Mutations in a minibinder against a Chloroflexota phosphoesterase

The starting design is a helical minibinder of 79 residues that lays its second and third helices against a phosphoesterase from Chloroflexota. Every structure and binding outcome here is computed, and none is measured.

Target sequence, possibly one domain of the protein: MKLAILSDTHDHIWRVDSILPQLAEVDAILHCGDLCSPFLLRKLAAGVQGKPIHVVWGNNDGDRQLLTVAAAEAGNVYLHGDFADLTLGGVRIALTHYPQVARAVAQSGAYDLVCYGHDHRLHQETLGRTLLLNPGELFGGLTGRSTYALYHTESRKAVILDVP

Starting design: RLRPEEVIERLEQLRERVRRNPDFPGLNYILDNYEARGGSDSDQDILLEQVEDYRDFYREQGKYRIVEIIEEVIEVLRQ

In silico complex, binder last:
């Protein structure tokens, strides 16, 4: 499977809009939190041709009631609360927004991939069997660099992509 | 259509009312991002489409106070 991994979009609808064609070609989309509103979620969900979107909450996802309504209306958005435990393409995946939780989970050895966000910093680190991955911020406003990751379950490798 | 700097100035005036309404954190992010991008014609068209969709969503939820504020944003963007 080919997975797109995003985080910290912060309602940057223009950055999302620019990559919708690429996101519509993957098998699933993983969002590590800080969307932050129904604006971003509705645009993402509508633009990916029914591809499943798995979401965990970040610290700035404040309108969770309306985000839940928007997810239900879209039909392809799966809200996992603060932590997601997934198996996709034979890869066991954890999603969490928070770096300290992500590192502890990665150190447990229970997962093949642990994805996180929050600090907006790109990070890849192998801890035993586990890849610990922060895709960076799609927002791009804190670091000056807008990024997301593509992950291939067959190779178990991630590639970082820049968004212009 | 208004020049990008005129649109940004009018949205800045609306932002003070948006900031005073804690039910609208997402609209603040969107307006901040629009201003940071400089308000090109294509960015304005994308924003207008999204705020019209957002208005329709909030109207369906019966959030009429929110809809009133979004309608003012739409009016600015259509000028």
């Amino acid at each position: 499977m080919k997975l797109a991994i995003l985080s910290d979009t912060h309602d940057h609808i223009w950055r999302v809009d620019s990559i919708l064609p690429q996101l519509a070609e993957v098998d699933a989309i993983l969002h590590c939190g800080d969307l932050c509103s129904p604006f971003l979620l509705r645009k993402l969900a509508a633009g990916v041709q029914g591809k499943p979107i798995h979401v965990v909450w970040g610290n700035n996802d404040g309108d969770r009631q309306l985000l839940t309504v928007a997810a239900a209306e879209a039909g392809n958005v799966y809200l996992h609360g603060d932590f997601a435990d997934l198996t996709l393409g034979g890869v066991r995946i954890a999603l969490t927004h928070y770096p300290q939780v992500a590192r502890a989970v990665a150190q447990s050895g229970a997962y093949d991939l642990v994805c996180y966000g929050h600090d907006h910093r790109l990070h890849q680190e192998t801890l035993g069997r586990t890849l610990l991955l922060n895709p960076g911020e799609l927002f791009g406003g804190l670091t000056g660099r807008s990024t997301y990751a593509l992950y291939h379950t067959e190779s178990r490798k991630a590639v970082i992509l820049d968004v212009p | 259509r208004l020049r990008p700097e005129e649109v940004i100035e009018r949205l800045e005036q609306l932002r003070e009312r948006v900031r005073r309404n804690p039910d609208f954190p997402g609209l603040n992010y969107i307006l901040d991002n629009y201003e940071a991008r400089g308000g090109s014609d294509s960015d304005q068209d994308i924003l207008l489409e999204q705020v019209e969709d957002y208005r329709d969503f909030y109207r369906e939820q019966g959030k009429y106070r929110i809809v009133e504020i979004i309608e003012e944003v739409i009016e600015v963007l259509r000028q």

Two aromatic target residues organize the interface. Target W14 is surrounded by binder N33, Y34, R37, D43, I46 and L47, while target F39 meets binder L27, I30, V51 and Y54. Further along helix 3, binder D53 forms a salt bridge with target R42, and binder F57 rests against target P38, R42, V69 and A70. Each round mutates the working design, meaning the best one so far.

Round 1. Versus the starting design, F24L is predicted to bind about equally well. Neither phenylalanine nor leucine keeps a steady contact with the target from this loop position, which probably explains the indifference. The mutation is not kept.

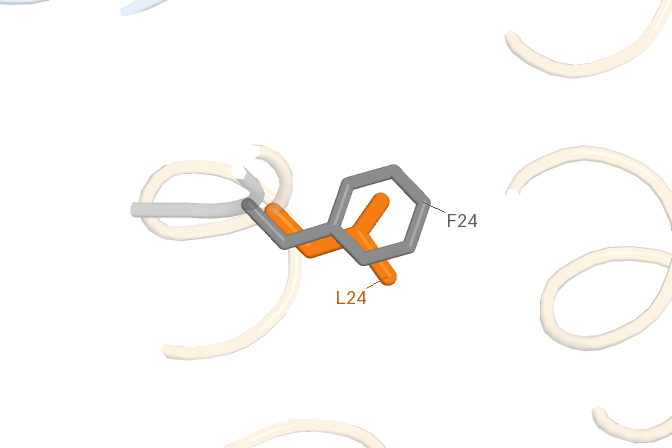
F24L, with the old side chain gray and the new one orange; target residues are blue in close-ups, but none is near enough to appear here. Dashes in these pictures mark polar contacts in a single prediction; the text counts only contacts that most of the models share.

Round 2. Variant D43V behaves in the prediction as a severely compromised binder. Binder D43, in helix 3, lies against target W14 and hydrogen bonds to it through its own backbone. With valine there is no reliable bound pose. A side chain that branches so near the backbone may disturb the geometry of that bond. D43 stays.

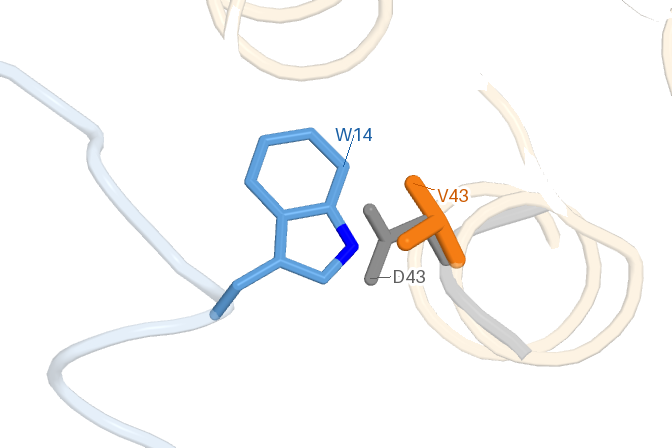
D43V laid onto the earlier design's pose, beside target W14.

Round 3. Following L27I, the binder is expected to bind far more weakly. Binder L27, in helix 2, contacts target F39, whereas the variant cannot be placed with confidence. The two side chains share their size and hydrophobicity, so shape or isoleucine's lower helix preference is the likely cause. L27 stays.

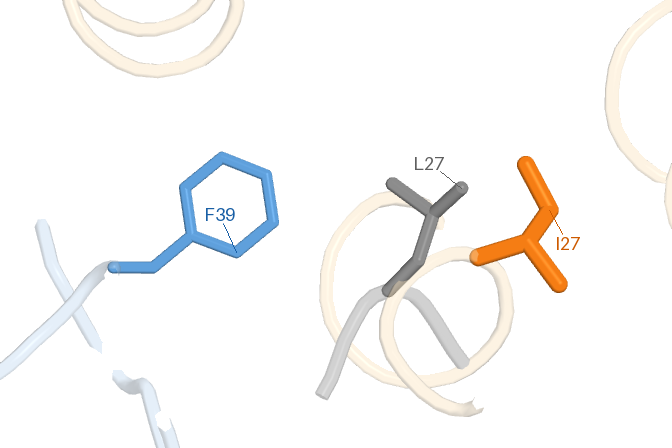
L27I laid onto the earlier design's pose, beside target F39.

Round 4. According to the prediction, Y29R makes the binder much better at holding the target. The tyrosine in helix 2 lies against target D11 and C36. Arginine keeps both contacts and adds a salt bridge to D11, a charge pairing that plausibly drives the gain. Elsewhere, binder F57 picks up target E73, and binder N33 loses target F139. Y29R enters the working design.

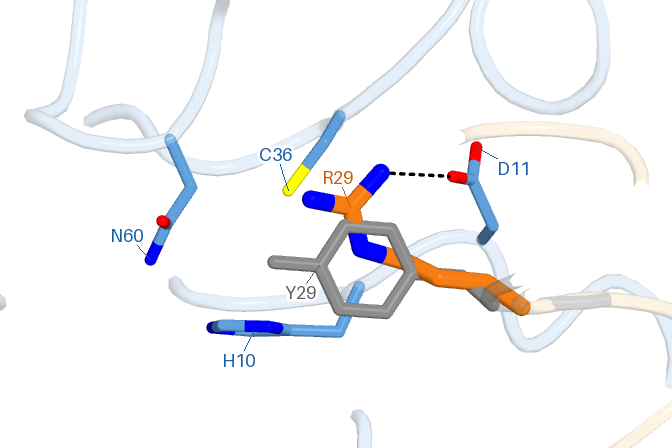
Y29R with target H10, D11, C36 and N60.

Round 5. Consider Y54E, which sharply worsens predicted binding. Binder Y54, in helix 3, leans on target F39, and the glutamate variant has no convincing pose. A negative charge is probably costly to bury beside that nonpolar ring. The mutation is dropped.

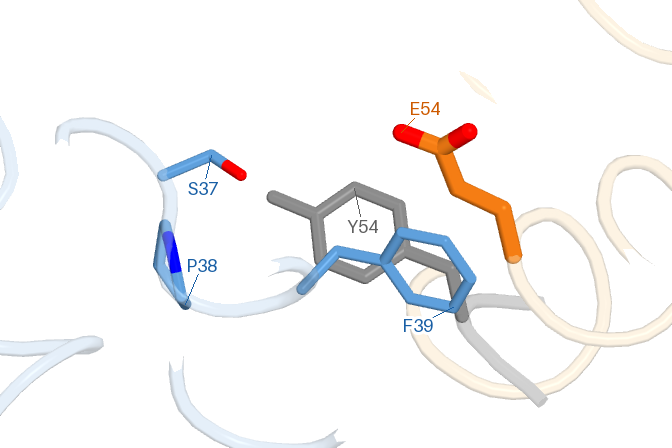
Y54E with target S37, P38 and F39.

Round 6. Versus the working design, Y34T is predicted to bind far worse. Binder Y34 reaches from helix 2 to target W14, and with threonine the binder's placement becomes uncertain. The short side chain probably cannot cover the tryptophan as an aromatic ring does. Y34 stays.

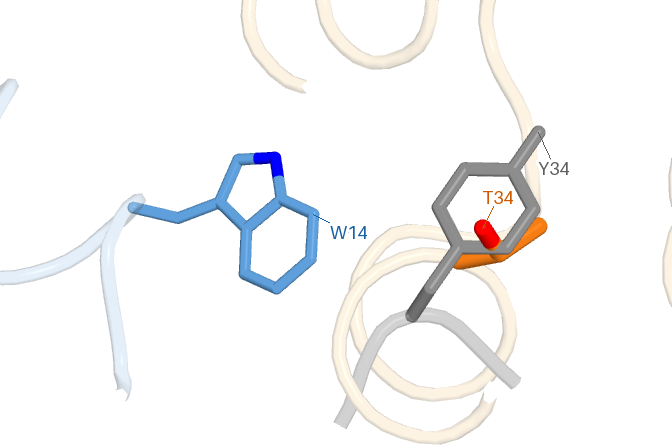
Y34T laid onto the earlier design's pose, beside target W14.

Round 7. Variant Y54G is modelled as an improved binder. Glycine only grazes target F39, where tyrosine made a solid contact. Binder V51 also loses F39, while binder Y58 gains it. Removing the ring may make room for Y58, and the trouble with glutamate now looks more like added charge than lost tyrosine. Y54G is carried forward.

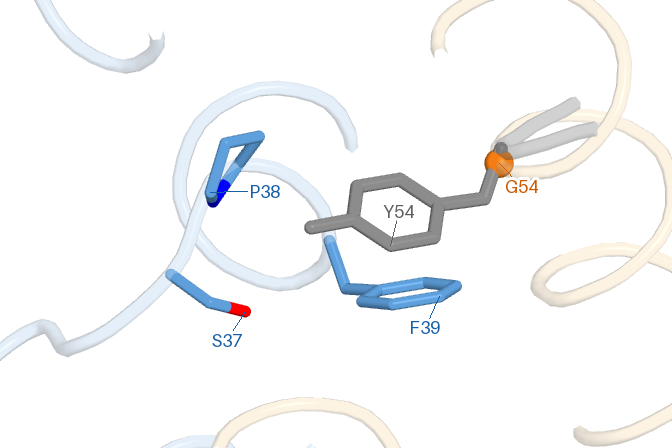
Y54G with target S37, P38 and F39.

Round 8. Following R37K, the binder is expected to bind about as strongly as before. Both side chains reach from helix 2 to target H12 and W14. Lysine avoids the arginine's close approach to the similarly charged target R15, and binder R29 gains a contact with target H10, but these changes bring no clear benefit. R37 stays.

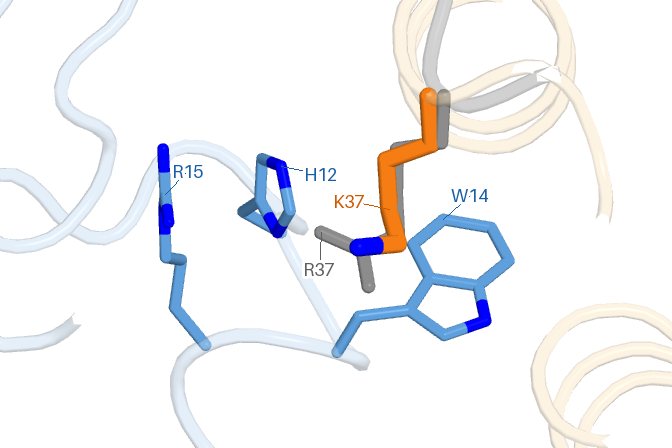
R37K with target H12, W14 and R15.

Round 9. According to the prediction, Y34K makes the binder much worse at holding the target. The ring that met target W14 is gone, and no dependable pose remains. Since long lysine and short threonine both fail here, the position seems to need a broad aromatic surface. Y34 stays.

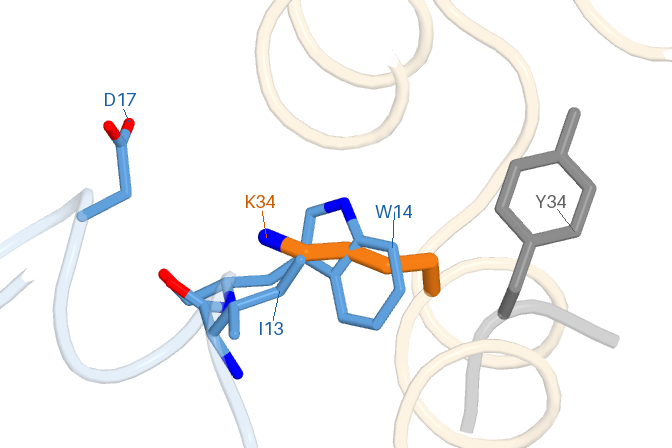
Y34K laid onto the earlier design's pose, with target I13, W14 and D17.

Round 10. Consider F24L with N33I, a pair that improves predicted binding. Binder loop position 24 still has no lasting target contact. In helix 2, isoleucine keeps the asparagine's contacts with target H12 and W14 and adds target F139, while binder I30 gains target D11. F24L alone was neutral in an earlier background, so N33I is the likelier contributor, perhaps because a nonpolar side chain suits these rings. Both mutations are carried forward.

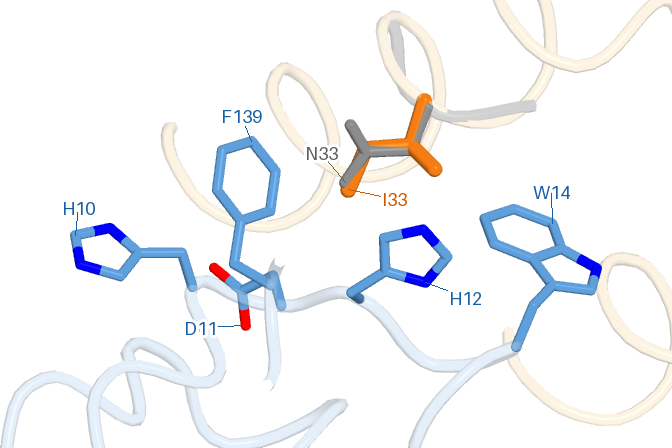
N33I with target H10, D11, H12, W14 and F139.

Round 11. Versus the working design, D43G with L47M is computed to bind far worse. Both original helix 3 residues touch target W14, and neither replacement holds a steady contact, so the backbone hydrogen bond goes too. Helix 2 also suffers: binder R29, I30 and R37 lose target C36, D11 and W14, respectively. The enclosure around W14 appears to loosen, though the blame cannot be divided between the mutations. Neither is kept.

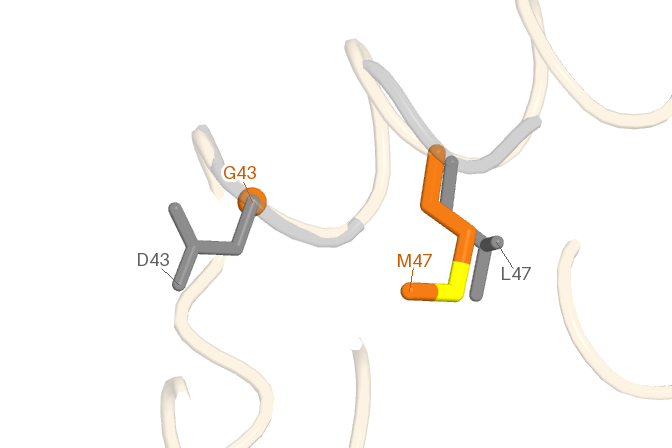
D43G and L47M, with the old binder laid onto the new pose and no target residue near enough to draw.

Round 12. Variant E60R is predicted to be roughly equivalent to the working design. Binder E60, in helix 3, sits near the negative target E73. Arginine turns that into a salt bridge but comes close to the positive target R42, apparently trading one repulsion for another. E60 stays.

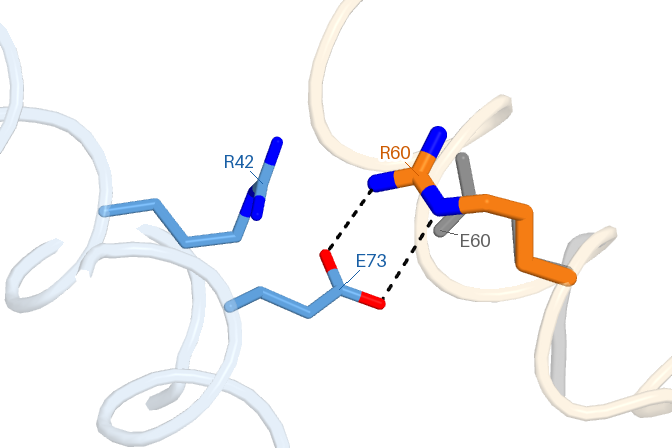
E60R with target R42 and E73.

Round 13. Following D43L, the binder is expected to bind more weakly. Leucine retains both the contact and the backbone hydrogen bond with target W14. However, binder R37 loses W14 and sits near the positive target R15, which may account for the decline. Leucine costs less than valine did, consistent with branching further from the backbone being easier to accommodate. D43 stays.

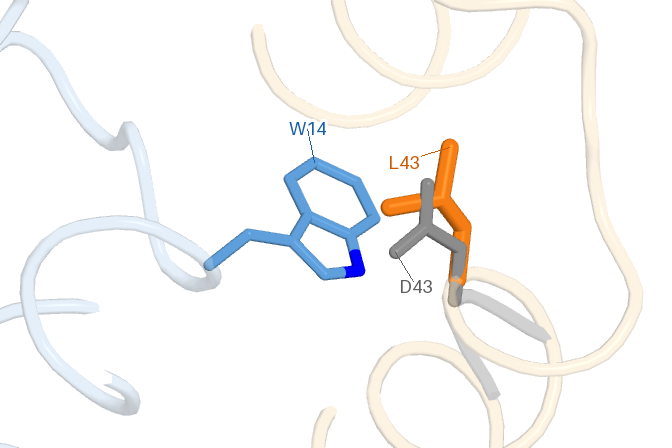
D43L beside target W14.

Round 14. According to the prediction, I66A makes the binder better at holding the target. This position is in helix 4, where neither residue steadily touches the target. Binder R29 stops packing against target D11 but keeps its salt bridge to it. The contacts do not explain the gain. I66A joins the working design.

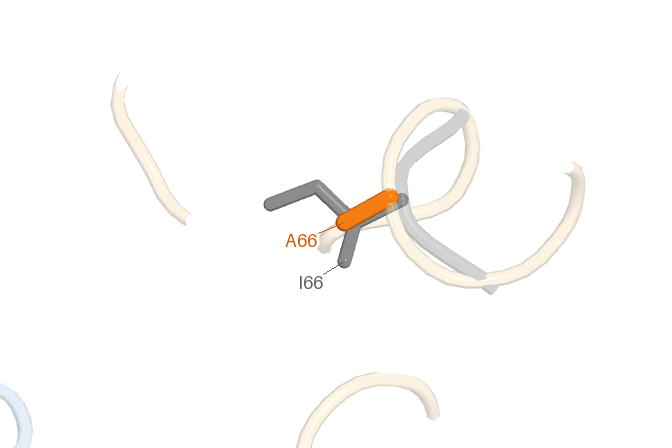
I66A, with no target residue near enough to draw.

Round 15. Consider R29N with I30K, which together greatly worsen predicted binding. Asparagine gives up the arginine's salt bridge to target D11 and its contact with target C36. Binder I30 nestles among target D11, I13, W14 and F39, whereas lysine only brushes W14. The pose shifts, and binder L27 and Q50 lose target F39 and K43, respectively. Either the missing charge pair or the new charge at a largely nonpolar site could be responsible. Both helix 2 mutations are dropped.

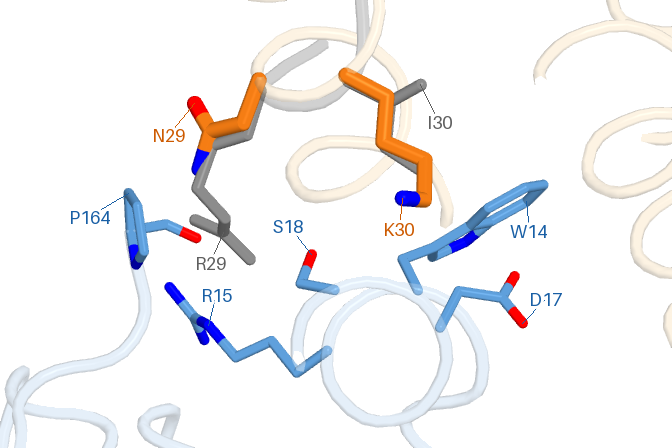
R29N and I30K, with the old binder laid onto the new pose, alongside target W14, R15, D17, S18 and P164.

Round 16. Versus the working design, I30Y with D43P is predicted to bind far worse. Binder I30 spans target W14 and F39, and binder D43 supplies the hydrogen bond to W14; with both replaced, no trustworthy pose emerges. Tyrosine may be too bulky and proline may alter the backbone of helix 3, but their effects cannot be separated. Neither is kept.

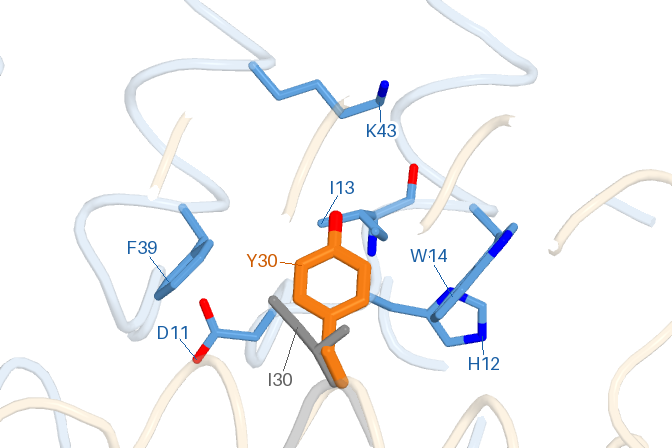
I30Y laid onto the earlier design's pose, with target D11, H12, I13, W14, F39 and K43.

The best design overall comes from round 14 and carries F24L, Y29R, N33I, Y54G and I66A. It is predicted to bind far better than the start, and its interface is modelled with confidence.

Final design: RLRPEEVIERLEQLRERVRRNPDLPGLNRILDIYEARGGSDSDQDILLEQVEDGRDFYREQGKYRAVEIIEEVIEVLRQ

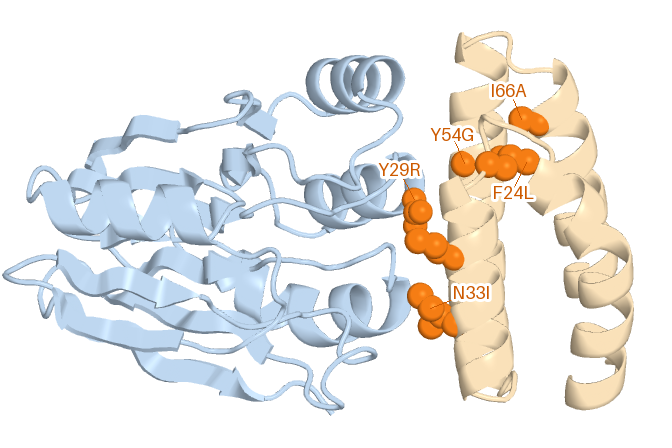
The whole final complex, with the target pale blue, the binder pale orange and the side chains that differ from the start as orange spheres.

Against this target, the predictions favor close nonpolar packing around W14 and F39, together with a positive charge facing D11. On binder helix 2, that means leucine at 27, arginine at 29, an aromatic ring at 34 and probably isoleucine at 30 and 33, although those two positions were changed only in paired mutations. Position 37 accepts arginine or lysine.

On binder helix 3, they favor aspartate at 43, with its backbone bonded to target W14, and glycine at 54, with binder Y58 meeting target F39. Binder I46, L47, Q50, D53 and F57 complete much of the modelled interface, but none was varied alone. Away from the interface, alanine at 66 is favored for reasons that remain unclear.

The predictions argue against branching next to the backbone at binder positions 27 and 43, threonine or lysine at 34, and a negative charge at 54. Less directly, they discourage charge or extra bulk at 30. Reversing the charge at 60, within reach of both target R42 and E73, offers no predicted gain.